Researcher: The target is a PH domain-containing protein from Streptococcus: MKEQLKLAPKENQPVRKHRTVFTSTKGLIRKQKWVVLDIDEYGMTYRSKPGYKGEMFSSMYIVLQEIKIDERSFTLTIKKNDHEVYVIDLKKLDGDLWSNFQIIKEKITSFAGNKLRN

The starting nanobody, numbered sequentially, is: QLQLVESGGGLVQAGGSLRLSCTASGSYPNMGWFRQGPGKEREFVAVILGSGGSTYYVDSVKGRFTISRDNAKNTLYLQMNSLKSEDTAVYYCAAWDNPGISSAYWGKGTRVTVSS

Co-folded model of the target and the binder:
């Protein structure tokens, strides 16, 4: 029986200095934190609830039809195609609502501004 | 451990063509080309996604570059036509599965230099 060899890390991985993660600790269960939104320069991942519940997607920006940012409702609307539309409620994120919203707006504008619609 | 080896880079005059290849040691559903120009950050160039082979390109290369793959050979291609000086970069191959690009394996890159 061969002993398990220690595997080398993935080679040539770039530094992910542009990645930003937003979490929520919703509900009555203490310390139940989940990643709601994970954004980098190529795409995003969204989960509406912890675990396998609710809506979730992962996509590169280039495949999206449009993104809308609504300052009045603090929502991010992602249209992948005519049949796949996600409304992301930013009010549930841990941390300061205005700070989170400004950071998300800045990153989406920078990474996917050509997908932004009024 | 997936390994990716790029080839086909070189020096070419503006208006010329090059074909890049990337051979993977295994099979992944999503593959793509990225590039990093002098003094710039790495940027998306082209991807081919899933079993249906949907292709997407950055606007600056549409109509000039064509991504394709040979699944039997685990090889990804980038046909680059009508090259411009702004296409000068190190071109990287990437391969990934769900949830997305953040878990990708990357090659070491192949240099493309476009002279005016």
């Amino acid at each position: 029986m061969k002993e398990q060899l220690k595997l080398a890390p993935k080679e040539n991985q770039p530094v992910r200095k542009h990645r930003t993660v937003f979490t929520s600790t919703k509900g009555l269960i203490r310390k139940q934190k989940w990643v709601v939104l994970d954004i980098d320069e190529y795409g995003m991942t969204y989960r509406s609830k912890p675990g396998y519940k609710g809506e979730m997607f992962s996509s590169m920006y280039i495949v999206l039809q449009e993104i809308k940012i609504d300052e009045r409702s603090f929502t991010l609307t992602i249209k992948k195609n005519d049949h796949e539309v996600y409304v992301i409620d930013l009010k549930k994120l841990d941390g300061d609502l205005w700070s989170n919203f400004q950071i998300i707006k800045e990153k989406i504008t920078s990474f996917a501004g050509n997908k932004l619609r009024n | 451990q997936l390994q990716l080896v790029e080839s086909g880079g070189g020096l070419v005059q503006a208006g010329g063509s090059l074909r890049l290849s990337c051979t993977a040691s295994g099979s992944y559903p999503n593959m793509g080309w990225f590039r990093q120009g002098p003094g710039k950050e790495r940027e998306f160039v082209a991807v081919i996604l899933g079993s249906g082979g949907s292709t997407y390109y950055v606007d600056s290369v549409k109509g000039r570059f064509t991504i394709s793959r040979d699944n039997a050979k685990n090889t990804l291609y980038l046909q680059m036509n009508s090259l411009k000086s702004e296409d000068t970069a190190v071109y990287y191959c990437a391969a990934w599965d769900n949830p997305g690009i953040s878990s990708a394996y990357w090659g070491k890159g192949t240099r493309v230099t476009v002279s005016s």

Modeller: All structures and binding effects here are predictions, not measurements, and may be mistaken.

Researcher: What does L49F do in the binder?

Modeller: Predicted affinity is essentially unchanged, so Leu49 stays. Leucine only grazes target Val63, while phenylalanine rests against target Met60 and Val63. Binder Glu41 loses its salt bridge to target Lys17, which may cancel the gain.

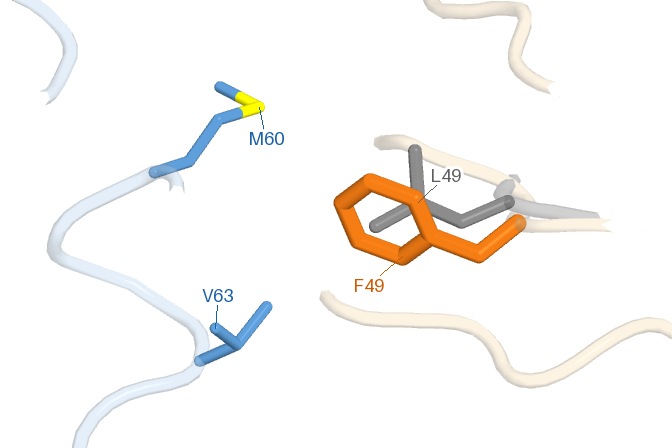
L49F beside target Met60 and Val63, with the old side chain gray, the new one orange and target residues blue. The close-ups each come from a single predicted structure, whose polar contacts are dashed; only those that persist from model to model count as bonds in the text.

Researcher: And Y105W, in the binder's CDR3 loop?

Modeller: It is about level by the score and is not kept. Either ring lies against target Lys10, so the larger one seems to add nothing.

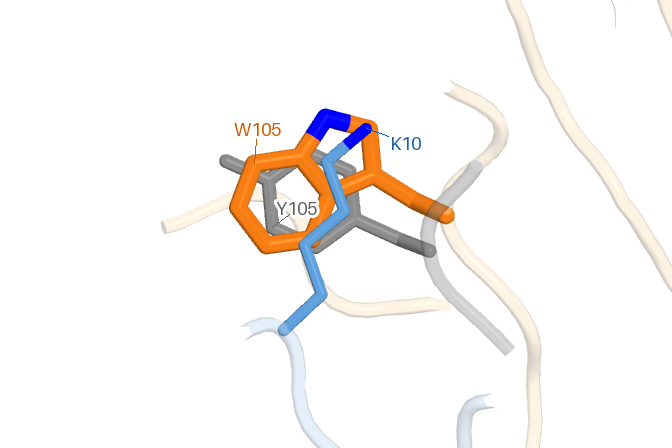
Y105W beside target Lys10.

Researcher: What about A104H, next door?

Modeller: Predicted affinity falls. The Ala104 backbone hydrogen-bonds to target Gln13, whereas the histidine variant cannot be placed reliably. Histidine may disturb that close backbone approach.

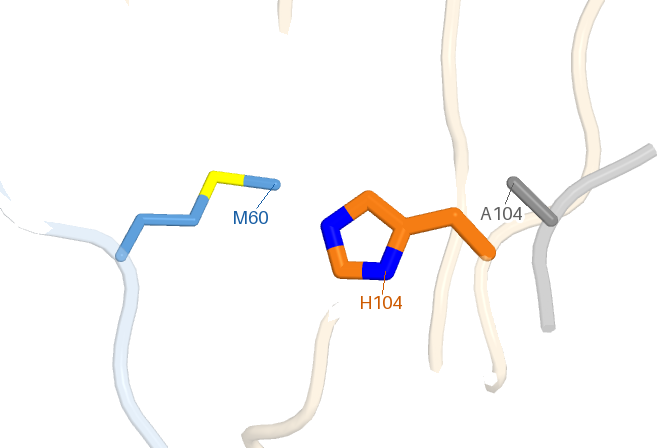
A104H with target Met60.

Researcher: How does I101R fare?

Modeller: It is computed to be unfavorable. Ile101 sits against target Tyr42, and with arginine no dependable binding mode emerges. A charged side chain is probably a poor replacement at this hydrophobic contact.

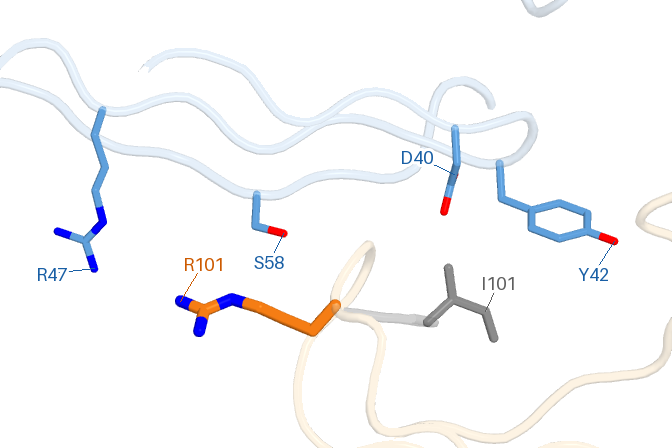
I101R laid onto the earlier design's pose, with target Asp40, Tyr42, Arg47 and Ser58.

Researcher: What happens with Y56Q?

Modeller: Predicted affinity falls sharply. Binder Tyr56 covers Ile62 and Val63 on a target helix, while the glutamine variant's placement is uncertain. A polar amide likely cannot cover this nonpolar patch as a ring does.

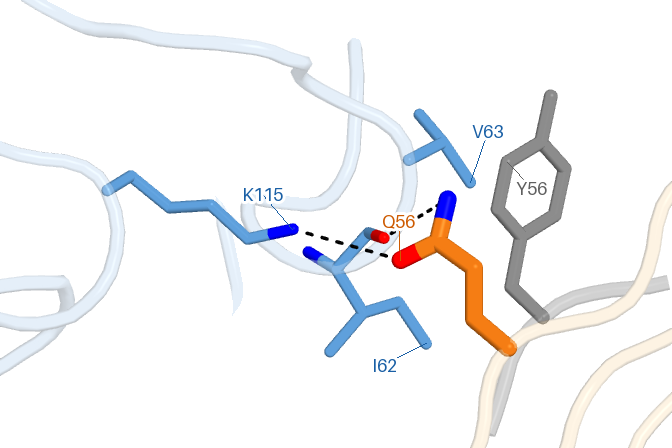
Y56Q with target Ile62, Val63 and Lys115.

Researcher: And P99D, in CDR3?

Modeller: This variant is superior by the score and becomes the best design so far. Pro99 makes a backbone hydrogen bond to target Ser58. Aspartate instead forms a salt bridge with target Arg47, and that charge pairing plausibly explains the gain.

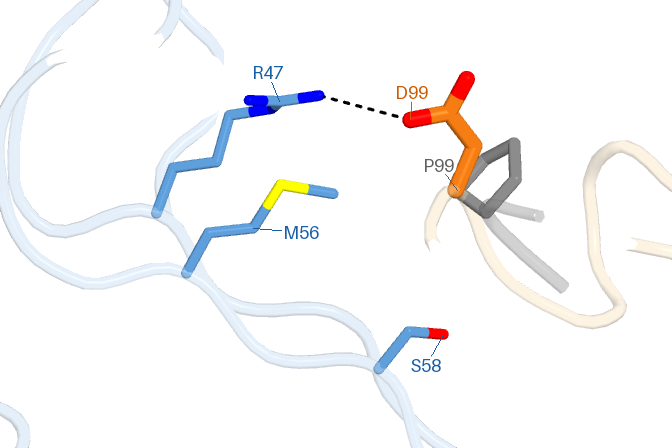
P99D with target Arg47, Met56 and Ser58.

Researcher: With Asp99 in place, what does S102Y do?

Modeller: It is inferior by the score and is set aside. Ser102 only skims a polar patch that includes target Arg16, Asp38 and Asp40. Tyrosine presses against target Arg16, Asp40 and Met44 and hydrogen-bonds to the backbone of Gly43 and Met44. However, binder Ile101 leaves target Tyr42, which may cost more than the new contacts return.

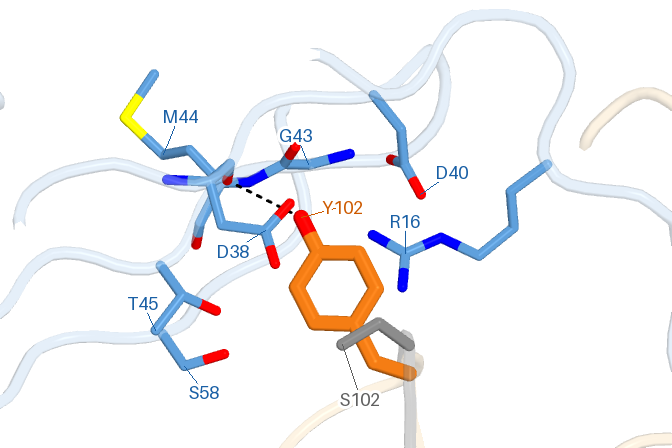
S102Y with target Arg16, Asp40, Gly43 and Met44.

Researcher: What about L49F+Y56E+D99S+Y105D?

Modeller: The combination is computed to be strongly unfavorable, and its docking is unreliable. It removes the ring covering target Ile62 and Val63 and the charge paired with target Arg47, and alters the residues facing target Val63 and Lys10. Losing Tyr56 is a suspect, given Y56Q, but no single mutation can be blamed.

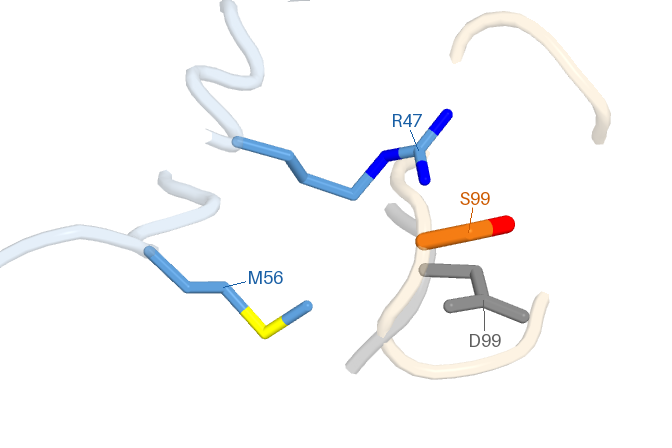
D99S with target Arg47 and Met56.

Researcher: And L49I+S102Y+S103N+Y105D?

Modeller: Predicted affinity rises, and all four join Asp99 in the best design so far. Asp105 replaces ring packing on target Lys10 with a salt bridge, Asn103 retains serine's backbone hydrogen bond to that lysine, and binder Gln1 now touches it too. Ile49, like leucine, just brushes target Val63. Tyr102 lies against target Arg16, Asp38 and Thr45, while binder Ile101 again loses target Tyr42. The new charge pair is chemically attractive, but the gain belongs to the set.

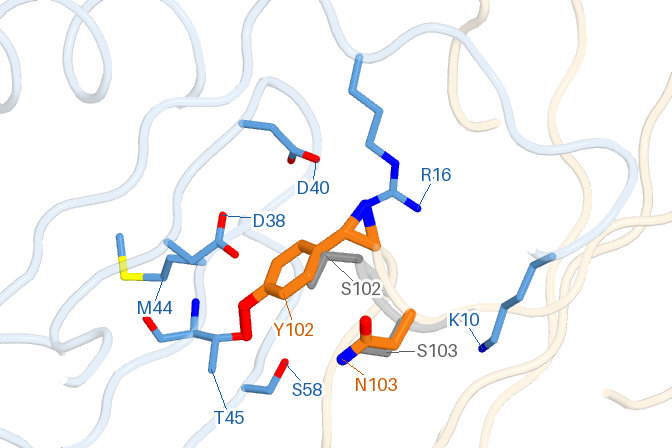
S102Y+S103N with target Lys10, Arg16, Asp38 and Thr45.

Researcher: What if I49L restores the leucine?

Modeller: That is inferior by the score, so Ile49 stays. Leucine actually makes fuller contact with target Val63, so the contacts do not explain the preference for isoleucine.

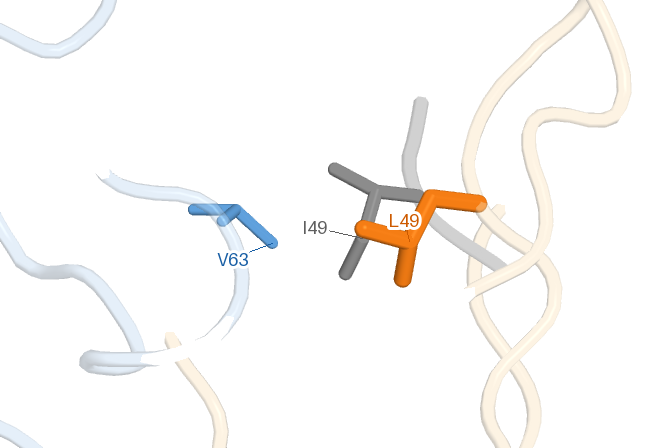
I49L beside target Val63.

Researcher: How does Y56M compare?

Modeller: There is a large fall in predicted affinity. Methionine still reaches target Ile62 and Val63, and binder Ile101 regains target Tyr42. But binder Phe44 and Val47 come away from target Met60, and binder Glu41 stops packing against target His18. The tyrosine ring may seat the neighboring framework in a way that a flexible hydrophobic chain cannot.

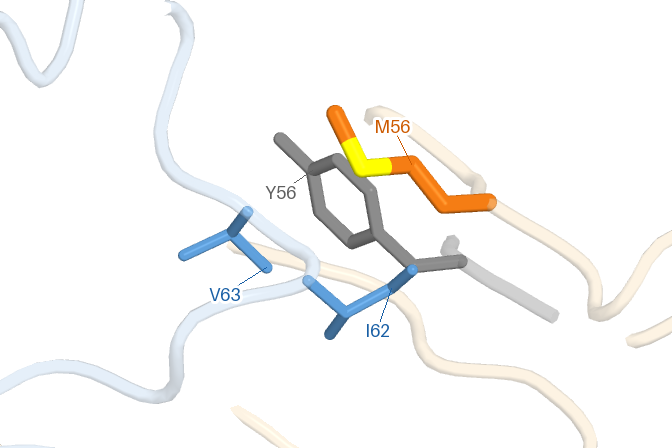
Y56M beside target Ile62 and Val63.

Researcher: What comes of Y56T+N98R+A104Y+D105E?

Modeller: It is computed to be unfavorable. Thr56 gives up the target helix, and Arg98 finds no lasting partner where asparagine grazed target Met56 and Ser58. Tyr104 keeps the backbone bond to target Gln13 and adds packing against Met60, while Glu105 still pairs with target Lys10. Elsewhere, binder Ile101 and Tyr102 gain contacts with target Gly43 and Asp38, but binder Gln1, Glu41 and Phe44 lose some packing. The framework losses resemble those with Y56M, though the four effects cannot be separated.

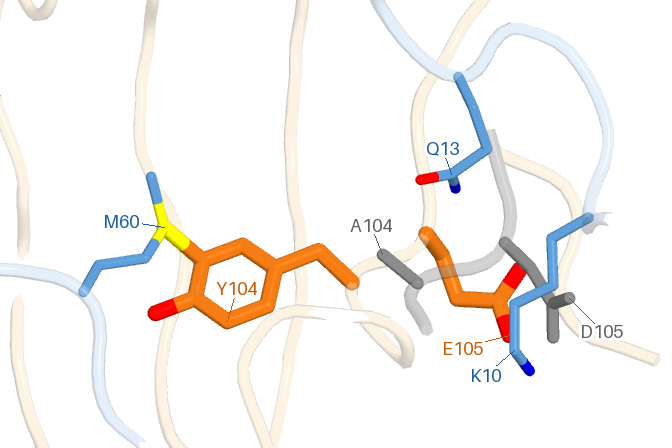
A104Y+D105E with target Lys10, Gln13 and Met60.

Researcher: And Y102G?

Modeller: Predicted affinity rises greatly, making this the best design so far. Glycine surrenders the ring's contacts with target Arg16, Asp38 and Thr45, keeping only a faint touch on Arg16, and binder Ile101 returns to target Tyr42. Less bulk and a more flexible backbone probably let the loop settle. The earlier combination may have gained despite its Tyr102.

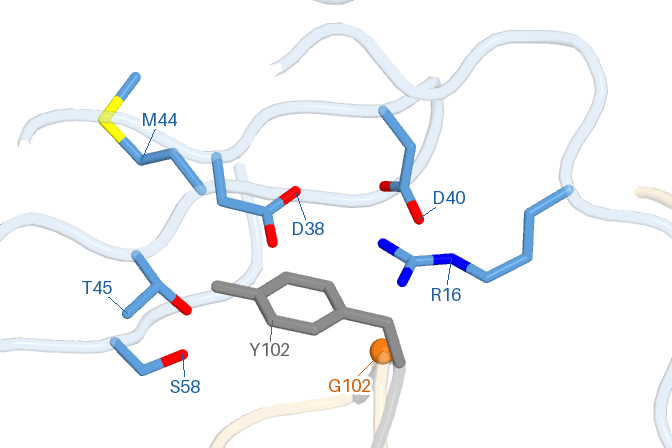
Y102G with target Arg16, Asp38 and Thr45.

Researcher: With Gly102 carried forward, what does G100L do?

Modeller: The variant is inferior by the score. Gly100 hardly meets target Ser58, whereas leucine lies on target Tyr42 and Met60, apparently displacing binder Ile101. Binder Asn98 and Asp99 gain hydrogen bonds to target Ser58 and Thr45, but Asp99 also nears target Asp38. That repulsion and the lost isoleucine contact may outweigh the additions.

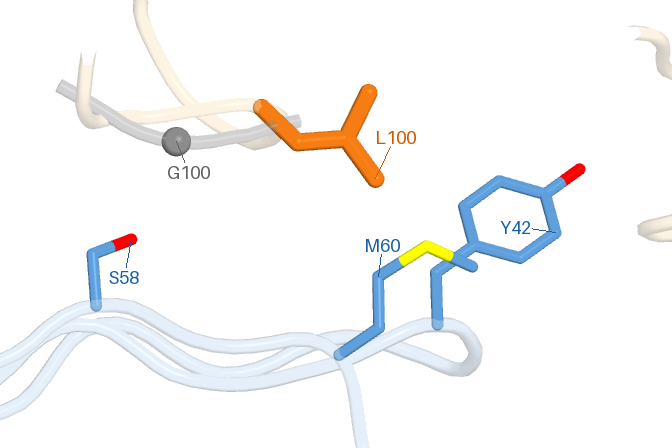
G100L with target Tyr42, Ser58 and Met60.

Researcher: What about A104G?

Modeller: Predicted affinity falls. Position 104 loses its backbone hydrogen bond to target Gln13 and only skims Lys10 and Gln13. Binder Gly100 and Gly102 pick up backbone bonds to target Ser58 and Gln13, suggesting that another glycine lets the loop slip into a less useful arrangement.

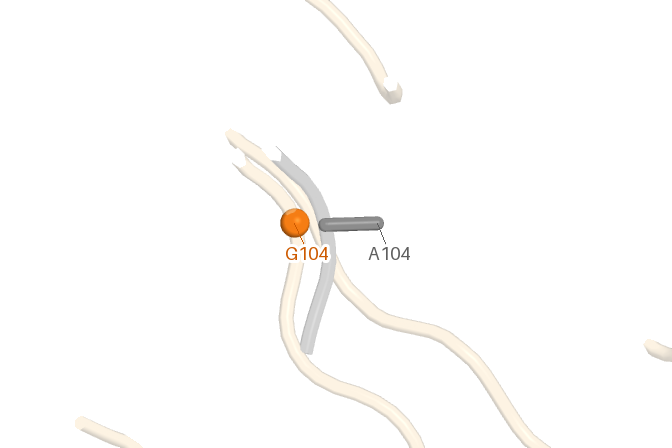
A104G, with no target residue near enough to be drawn.

Researcher: How does I49L fare now that position 102 is glycine?

Modeller: It is again computed to be unfavorable. Both isomers make only glancing contact with target Val63, leaving the cause unclear.

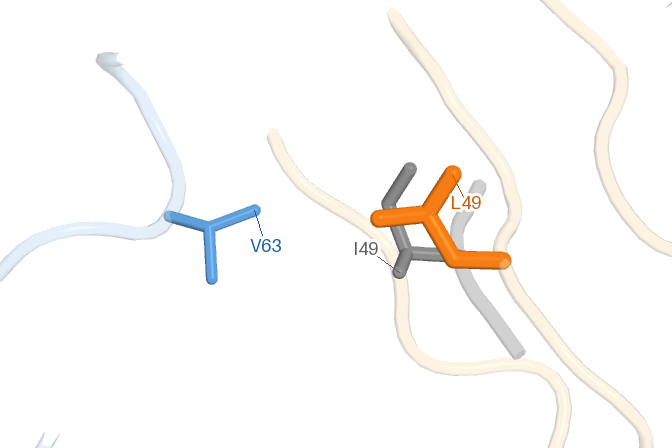
I49L with target Val63.

Researcher: Which design is best overall?

Modeller: The one carrying L49I+P99D+S102G+S103N+Y105D, which is far superior to the start by the score and has a confidently predicted interface: QLQLVESGGGLVQAGGSLRLSCTASGSYPNMGWFRQGPGKEREFVAVIIGSGGSTYYVDSVKGRFTISRDNAKNTLYLQMNSLKSEDTAVYYCAAWDNDGIGNADWGKGTRVTVSS

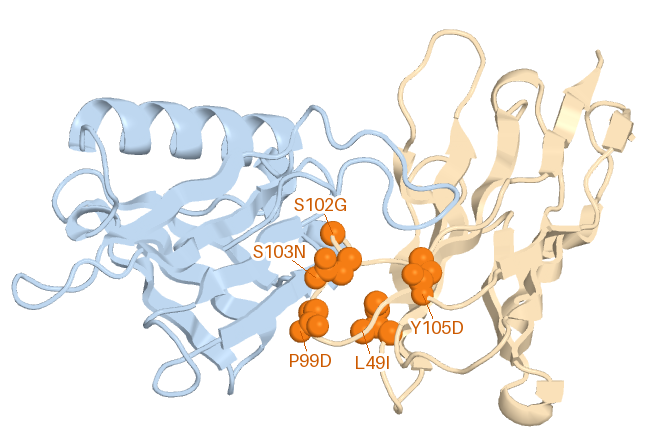
The final complex, with the target pale blue, the binder pale orange and side chains that differ from the start as orange spheres.

Researcher: What does this target want from a binder?

Modeller: The predictions favor hydrophobic cover for target Tyr42, Met60, Ile62 and Val63. Binder Phe34, Phe44, Val47 and Trp96 supply much of it, together with tyrosine at 56 on the helix and isoleucine at 101 on Tyr42.

Along the target loop from Lys10 to His18, they favor backbone hydrogen bonds and complementary charge. Binder Asn103, Ala104 and Trp106 provide the backbone bonds, Trp106 and Arg42 rest on target Pro14, and acidic residues at binder 105 and 41 pair with target Lys10 and Lys17. They also prefer binder isoleucine over leucine at 49, glycine at 100 and 102, and aspartate at 99, although its salt bridge to target Arg47 is not among the final contacts.

They disfavor replacing binder Tyr56, putting arginine at 101, exchanging Ala104 for histidine or glycine, and adding bulk at 100 or 102, where extra contacts can come at the expense of Ile101's hold on target Tyr42.